# Fitting a minibinder to a charged surface of chorismate lyase

Charged side chains are comfortable in water, and a binder that covers them must repay the lost hydration with well-placed partners. This site on Piscirickettsia chorismate lyase posed that problem across helices and loops, where arginines and a lysine lay among acidic groups, exposed backbone and a few nonpolar side chains.

Target sequence: MSVQPIVWQHDATVIGTSCLYQPWLERPYCLTSAIKRVTRRFSVRVLSESSKPLQTLYQSDDMIYQENQVWEREVYLCGDDIPWVYASVVFSAAHPPEILTTLGSRPLGETLFFHPDGRDVARSKMEYAGIDRSCDVYLPAFDLSSQERLYARRSVFSPYWGQVLVTEIFLDTLPDYPLEERTLRV

Starting minibinder, 94 residues: MEKFLKKVENLPKLLKEGTVNEVFQEYKDAFFEAVEEELGEPLTEDQIIDFGVQFKDVLYMLKDLLEKTGSIFKNLSNYMENFVKRLVERLKEQ

Folding the sequences together gives this model.
């Protein structure tokens, strides 16, 4: 059986998601904030931070790479100490700015979304994918899930200090998306 | 809180007309004042950043819903009041 590449698409409805994952994929702008609205205790579990060779997994048409290496930070976003989301942050070079290396257990969203002076950070159009366990890429998300297929979203942020590709993969521990927010009429 | 919820009545119009960041700048003072009033003390700098990001995320969600459905209905003020109260409640729970 040949290994299929991950296919990223702008329409979440075409990747075959269940009703459980669809609102999580599409509704939150900042996933960390959405998790905080659902859980009593949010936390970040850092898995790794390292420079790596540029690979197809790290490539997005919306990102310009400085060299043939990237820096990657991998975390679990946890609700009540349970991993709900695997997240990967990829910087376009081997040596990221200090703002990334000093994050520790803090979520990246504080850096990306809140500017007291009102400046916005550009964000690429969201891409979605279903990722099969049989894919040729090791993903820590599959260490915590027995599912054959996981669902992911990603986008590129372009703050003043450089671009990052943020990929979020939802684990089967994820609770239902809040009914209140699903039923809020606009 | 009263001041913030009064401003929320105009939120759908401002979200339709402007960017999320423009709306955030217009509402942030009233929002933080409501949170501090509910908490009973000033927010720390870290709390301002955290709660600001959460408020901005809600504004993004509301703008997306407005674009998809064309209108916002009757439960918005109640939703926003509960949002502020739950921020404070979660802060007190550690």
């Amino acid at each position: 059986m040949s290994v299929q590449p991950i296919v990223w698409q702008h329409d979440a409805t075409v990747i075959g998601t269940s009703c459980l994952y669809q609102p999580w994929l599409e509704r939150p702008y900042c996933l960390t904030s959405a998790i905080k609205r659902v859980t009593r205790r949010f936390s970040v579990r850092v898995l790794s931070e390292s420079s790596k060779p540029l690979q197809t997994l790290y490539q997005s048409d919306d990102m310009i790479y400085q060299e043939n290496q990237v820096w990657e930070r991998e975390v679990y976003l946890c609700g009540d100490d349970i991993p709900w989301v695997y997240a990967s942050v990829v910087f376009s070079a081997a040596h990221p700015p200090e703002i990334l290396t000093t994050l520790g257990s803090r979520p990246l969203g504080e850096t990306l979304f809140f500017h007291p002076d009102g400046r916005d950070v550009a964000r690429s159009k969201m891409e979605y994918a279903g990722i099969d366990r049989s894919c040729d890429v090791y993903l820590p998300a599959f260490d915590l899930s027995s599912q054959e297929r996981l669902y992911a979203r990603r986008s590129v942020f372009s703050p003043y200090w450089g671009q990052v590709l943020v990929t979020e993969i939802f684990l089967d521990t994820l609770p239902d998306y809040p009914l209140e927010e699903r039923t809020l009429r606009v | 809180m009263e001041k913030f919820l009064k401003k929320v009545e105009n939120l759908p119009k401002l979200l339709k007309e402007g960017t999320v960041n423009e709306v955030f700048q217009e509402y942030k003072d009233a929002f933080f004042e409501a949170v501090e009033e509910e908490l009973g003390e000033p927010l720390t700098e870290d709390q301002i950043i955290d709660f600001g990001v959460q408020f901005k995320d809600v504004l993004y969600m509301l703008k997306d819903l407005l674009e998809k459905t064309g209108s916002i209905f009757k439960n918005l003020s109640n939703y926003m009041e509960n949002f502020v109260k739950r921020l404070v409640e979660r802060l007190k729970e550690q």

All structures and binding changes described here are a computational model's predictions, not observations. A script chose the substitutions, making each candidate from the best design so far, the current lead, and each was compared with that lead. Substituted residues always belong to the binder, and the partners they touch belong to the target.

## Along the binder's third helix

The first candidate put phenylalanine in place of both Val53 and Lys56, tyrosine in place of Asn75 and glutamate in place of Arg90. Val53 had packed against Cys30, Phe113 and Phe114, while Lys56 bonded to the Phe113 backbone and paired with Asp120. Asn75 grazed Leu184, and Arg90 touched Lys36 and Arg37.

Predicted binding was far worse, and the model found no reliable placement for the binder. Crowding at position 53 and the loss of the lysine's polar partners were plausible causes, though neither was isolated.

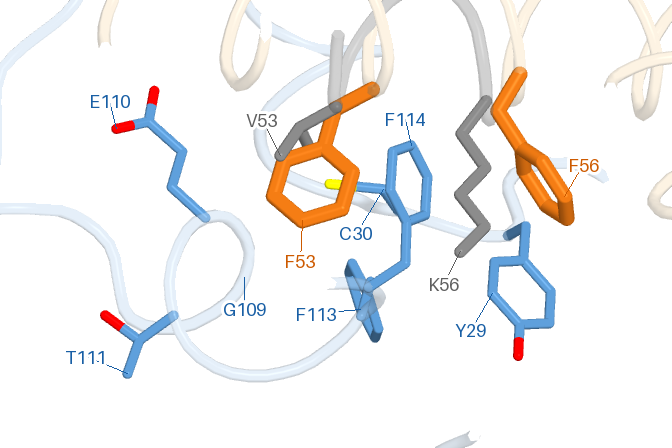
Phenylalanine in place of Val53 and Lys56 near the target's Cys30, Phe113 and Phe114, with old side chains gray, new ones orange and target residues blue. The close-ups each come from a single predicted structure, whose polar contacts are dashed; some don't hold up in repeat predictions, and the text doesn't count them.

Next came glutamate in place of Gln54 and Leu65, aspartate in place of Met61 and lysine in place of Asn78. Gln54 had rested on Ser33 and Lys36, Met61 on Arg27 and Glu181, and Leu65 on Arg27. Asn78 had no lasting partner.

This candidate was predicted to bind better and became the current lead. In a shifted pose, Asp61 and Glu65 both formed salt bridges with Arg27, and Asp61 also hydrogen-bonded to Tyr177. Glu54 kept the old packing, and Lys78 stayed free. Giving the target's arginine acidic partners probably helped. The shift also brought the binder's Phe24 onto Pro116 and its Lys56 to the His115 backbone.

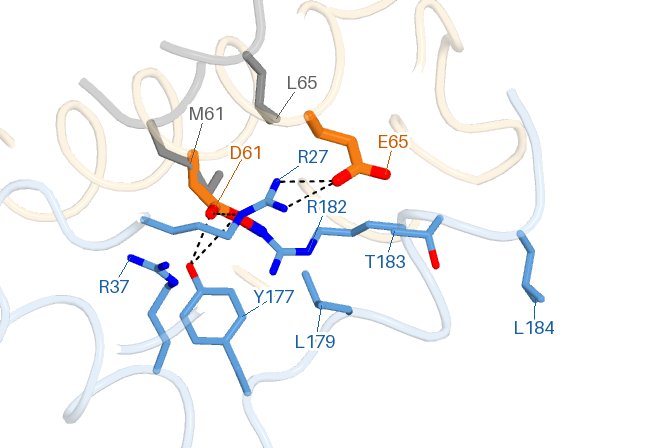
Aspartate in place of Met61 and glutamate in place of Leu65, with the target's Arg27, Tyr177 and Arg182.

Another candidate had isoleucine in place of Val53, glutamine in place of Asp61, threonine in place of Glu65 and tryptophan in place of Phe73. Val53 had touched Cys30, Phe114 and His115, the two acids had held Arg27, and Phe73 had lain against Arg182 and Thr183.

It was predicted to bind much worse. The binder moved, with Ile53 reaching Glu110 and Phe113, Gln61 making only glancing contacts, and Thr65 and Trp73 settling near Arg185. Losing both salt bridges to Arg27 was a likely contributor.

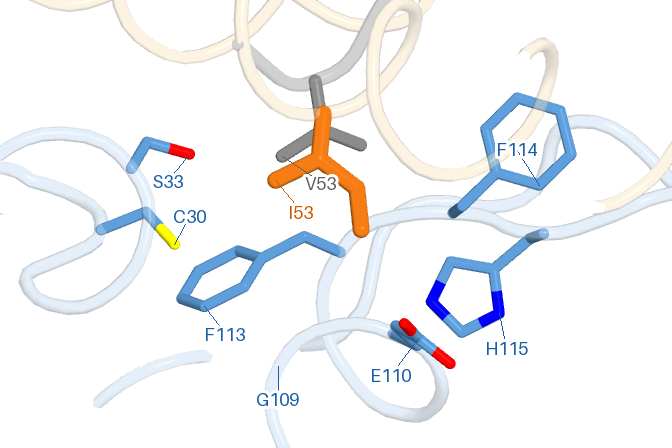
Isoleucine in place of Val53, with the target's Cys30, Glu110, Phe113 and Phe114.

Aspartate in place of Ile49, which had packed on Pro116, was tried alone. Predicted binding fell sharply. Asp49 lay against Phe114, and a carboxylate on this nonpolar patch presumably gave up water without adequate compensation.

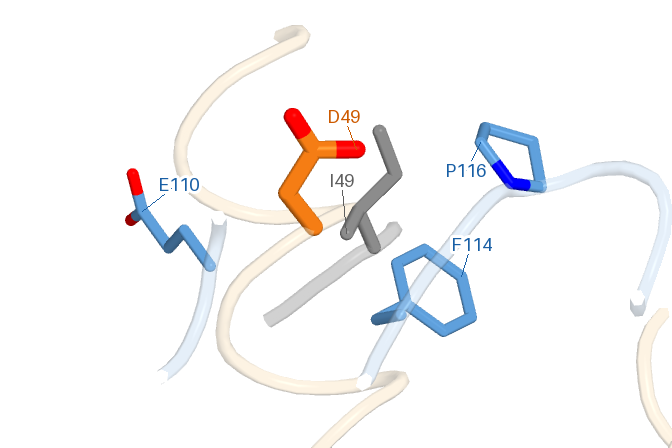
Aspartate in place of Ile49, with the target's Glu110, Phe114 and Pro116.

## The backbone of the target's Tyr29 and Cys30

The binder's Asp57 hydrogen-bonded to the backbone of Tyr29 and Cys30 and formed a salt bridge with Arg37. One candidate put proline in place of Asp57, asparagine in place of Phe73 and histidine in place of Tyr79. Phe73 had touched Arg182 and Thr183, while Tyr79 only brushed Arg37.

The prediction was for far worse binding, with no dependable pose. Proline cannot make the aspartate's side-chain bonds and tends to disrupt helices, making it the likeliest of the three causes.

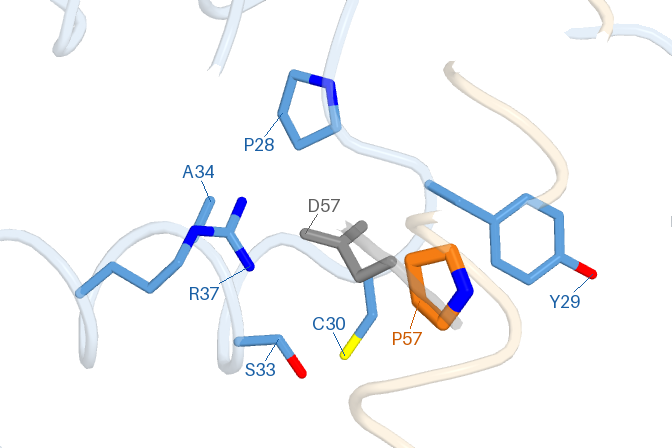
Proline in place of Asp57, with the target's Tyr29, Cys30 and Arg37.

Asparagine in place of Asp57 then came with aspartate in place of Glu54 and lysine in place of Tyr60. Besides Asp57's bonds, this involved Glu54's packing on Ser33 and Lys36 and Tyr60's on Tyr29.

This combination was predicted to bind considerably worse. In a shifted pose, Asp54 bonded to Ser33 and Lys60 to the backbone of Glu26 and Arg27. Asn57 kept the backbone bonds but lost the salt bridge, suggesting that charge mattered here, although the other substitutions could share the blame.

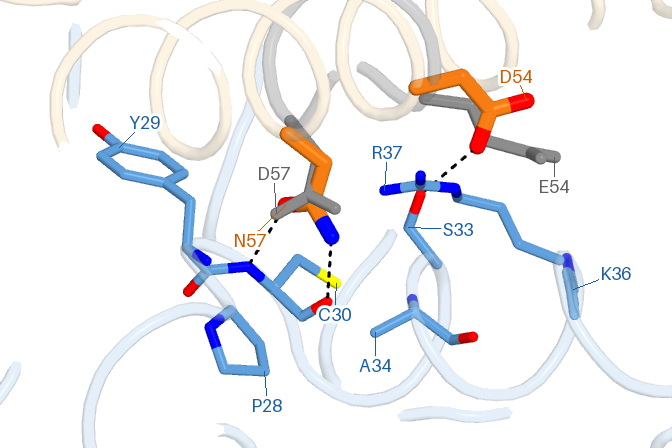
Asparagine in place of Asp57 and aspartate in place of Glu54, with the target's Tyr29, Cys30, Ser33 and Arg37.

## The flanks at the target's Pro116 and Arg27

Tyrosine in place of Phe24 added a single hydroxyl to a ring that had packed on Pro116. The model predicted far worse binding. Tyr24 held no stable contact, the pose moved, and the binder's Lys56 lost its bond to His115. The hydroxyl may have been too bulky or too polar for the original arrangement.

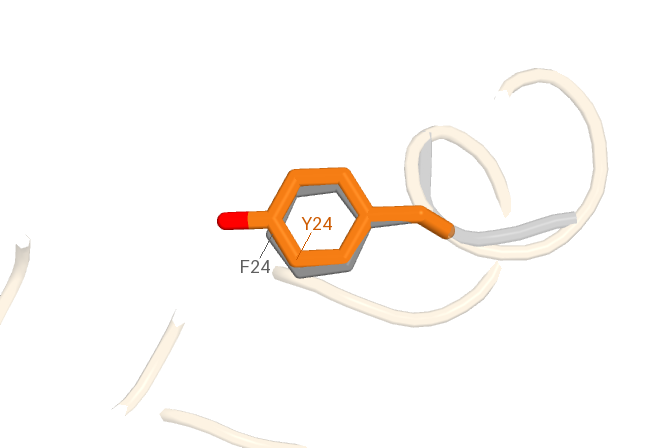
Tyrosine in place of Phe24, with the old binder laid onto the new pose and no target residue close enough to be drawn.

Phenylalanine in place of Asp64, which had only skimmed Glu26 and Arg27, was also tried alone. Predicted binding improved, and this became the current lead. Phe64 packed against both residues. Long charged side chains have nonpolar stems that a ring can cover, and removing an acid near Glu26 may also have helped.

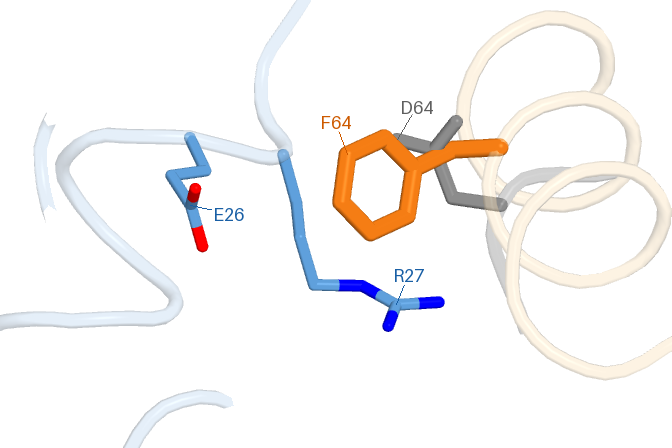
Phenylalanine in place of Asp64, with the target's Glu26 and Arg27.

## Around the target's Lys36 and Arg27

The next candidate had isoleucine in place of Val8, glutamate in place of Asp50 and aspartate in place of Asn75. Only Asp50 had steady contacts, pairing with Lys36 while lying near the like-charged Glu110.

It was predicted to bind better, and all three substitutions were carried forward. Glu50 had the same neighbors as before, Ile8 and Asp75 remained off the target, and the binder's Ile72 lost a backbone bond to Thr183. These contacts did not explain the gain.

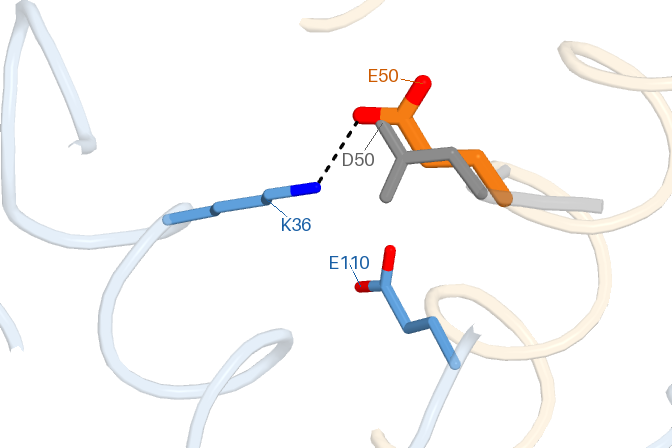
Glutamate in place of Asp50, with the target's Lys36 and Glu110.

Glutamate in place of Lys16, isoleucine in place of Glu54 and lysine in place of Asp61 followed. Lys16 had no steady partner, Glu54 lay on Ser33 and Lys36, and Asp61 bonded to Arg27 and Tyr177.

Far worse binding was predicted, and no trustworthy pose emerged. A positive charge at position 61 would probably repel the arginine that the aspartate had attracted, though it was not tested alone.

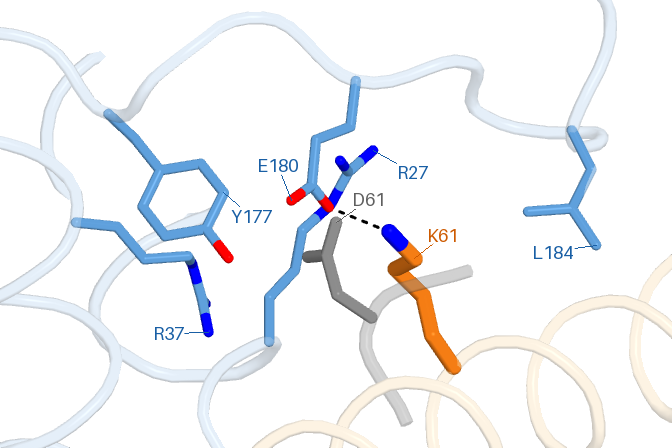
Lysine in place of Asp61, with the target's Arg27, Arg37 and Tyr177.

Threonine in place of Asp61, the partner of Arg27 and Tyr177, was combined with arginine in place of Lys16 and Leu66, both off the interface, and histidine in place of Ile72. Ile72 had packed on Val186 and shared a backbone bond with Leu184.

This candidate was predicted to bind much worse. Thr61 hydrogen-bonded to Arg27 but lost the salt bridge and Tyr177. The new arginines found no partners, and His72's backbone bond moved to Val186. A neutral hydrogen bond seemed a poor replacement for the acid, with the other substitutions again clouding the picture.

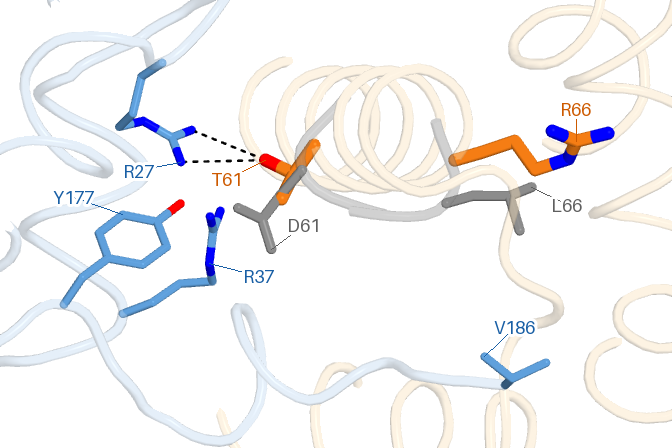
Threonine in place of Asp61 and arginine in place of Leu66, with the target's Arg27, Tyr177 and Val186.

Lysine in place of Arg90 kept the charge of a residue that had packed against the similarly charged Lys36. Predicted binding dropped steeply. Lys90 hydrogen-bonded to the backbone of Lys36 and Thr39, which hardly accounted for the drop. Elsewhere, however, the binder's Phe24, Lys28 and Lys56 lost their links to Pro116, Asp117 and His115, respectively.

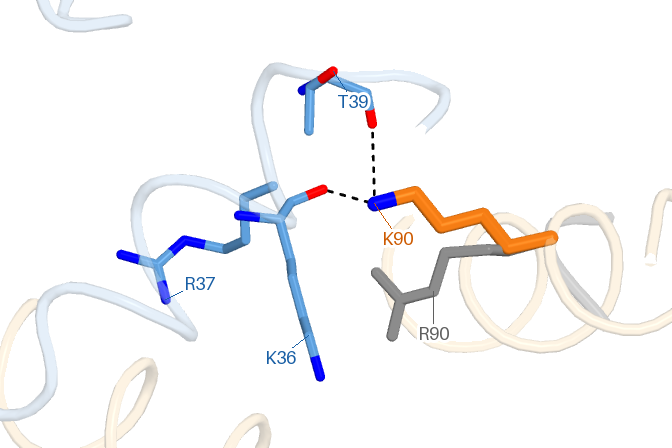
Lysine in place of Arg90, with the target's Lys36, Arg37 and Thr39.

## From the target's His115 loop to its tail

One candidate placed glutamine at Glu54, leucine at Lys56, serine at Gly70 and methionine at Ile72. Glu54 had touched Ser33 and Lys36, and Lys56 had reached Tyr29, His115 and Asp120. Gly70 had no partner, while Ile72 met Leu184 and Val186.

The model predicted worse binding. Gln54 and Met72 preserved their predecessors' contacts and Ser70 grazed the target's tail, but Leu56 held on to nothing. The lysine's lost bonds were the most apparent cost.

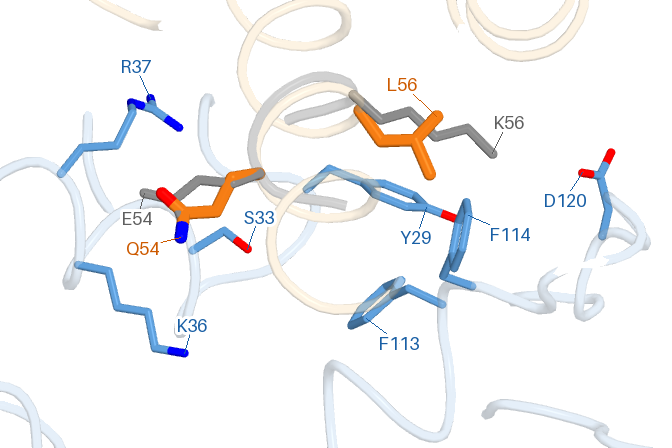
Leucine in place of Lys56 and glutamine in place of Glu54, with the target's Tyr29, Ser33, Lys36 and Asp120.

Isoleucine in place of Phe24 and Val53 came with aspartate in place of Glu65 and methionine in place of Tyr79. Phe24 had packed on Pro116, Val53 on Cys30, Glu110, Phe114 and His115, and Tyr79 on Glu180. Glu65 had paired with Arg27 and Arg182.

This set was predicted to bind worse. Asp65 kept both salt bridges, but Ile24 scarcely reached Phe114, Ile53 traded His115 for Phe113, and Met79 lost contact. Poorer packing was therefore a reasonable guess.

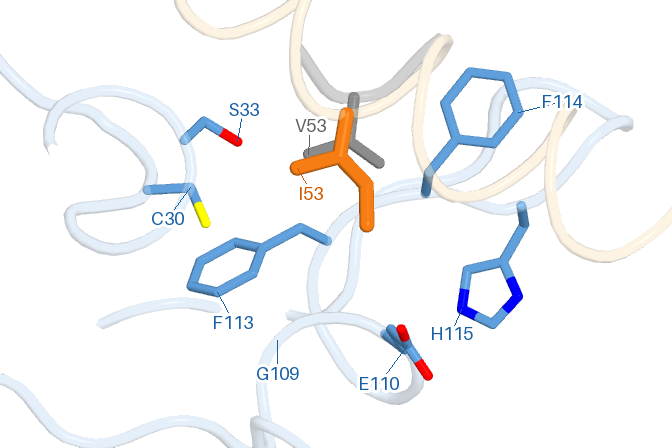
Isoleucine in place of Val53, with the target's Cys30, Phe113, Phe114 and His115.

Isoleucine in place of Glu65, the partner of Arg27 and Arg182, was tested by itself. Predicted binding worsened. Ile65 packed on Arg27 and Leu179, which apparently could not repay the lost salt bridges.

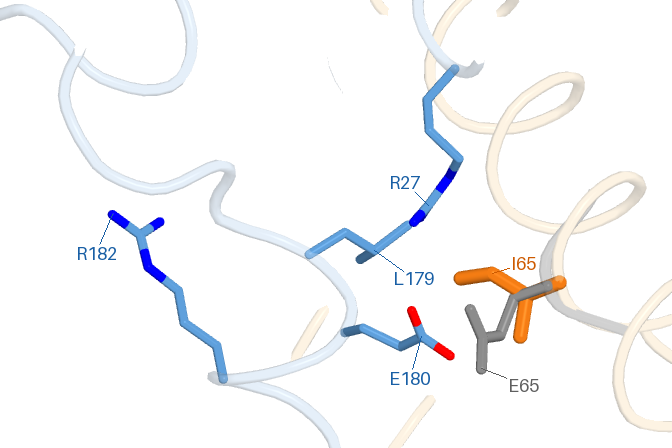
Isoleucine in place of Glu65, with the target's Arg27, Leu179 and Arg182.

## The whole interface

The best design retained the substitutions to Ile8, Glu50, Glu54, Asp61, Phe64, Glu65, Asp75 and Lys78. It was predicted to bind far better than the start, with a confidently modelled interface.

Its sequence: MEKFLKKIENLPKLLKEGTVNEVFQEYKDAFFEAVEEELGEPLTEDQIIEFGVEFKDVLYDLKFELEKTGSIFKDLSKYMENFVKRLVERLKEQ

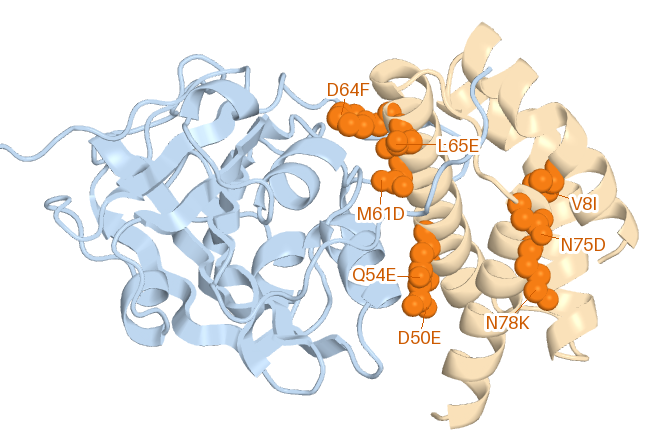
The whole final complex, with the target pale blue, the binder pale orange and side chains that differ from the start as orange spheres.

The predictions favored a third helix that presented acids to the target's basic residues: binder position 50 to Lys36, 57 to Arg37, 61 to Arg27, and 65 to Arg27 and Arg182. Only at 65 was removal of the acid tested alone. Beside these, a phenylalanine at 64 suited the target's Glu26 and Arg27.

Toward the target's Phe114 and Pro116, the predictions favored nonpolar side chains, with phenylalanine at 24, isoleucine at 49 and, less certainly, a small valine at 53. They also supported a lysine at 56 reaching His115 and Asp120, and arginine over lysine at 90. The changes to avoid, by the same predictions, were an acid at 49, tyrosine at 24, extra bulk at 53, a nonpolar residue at 56, and neutral or positive replacements for the acids facing the target's arginines.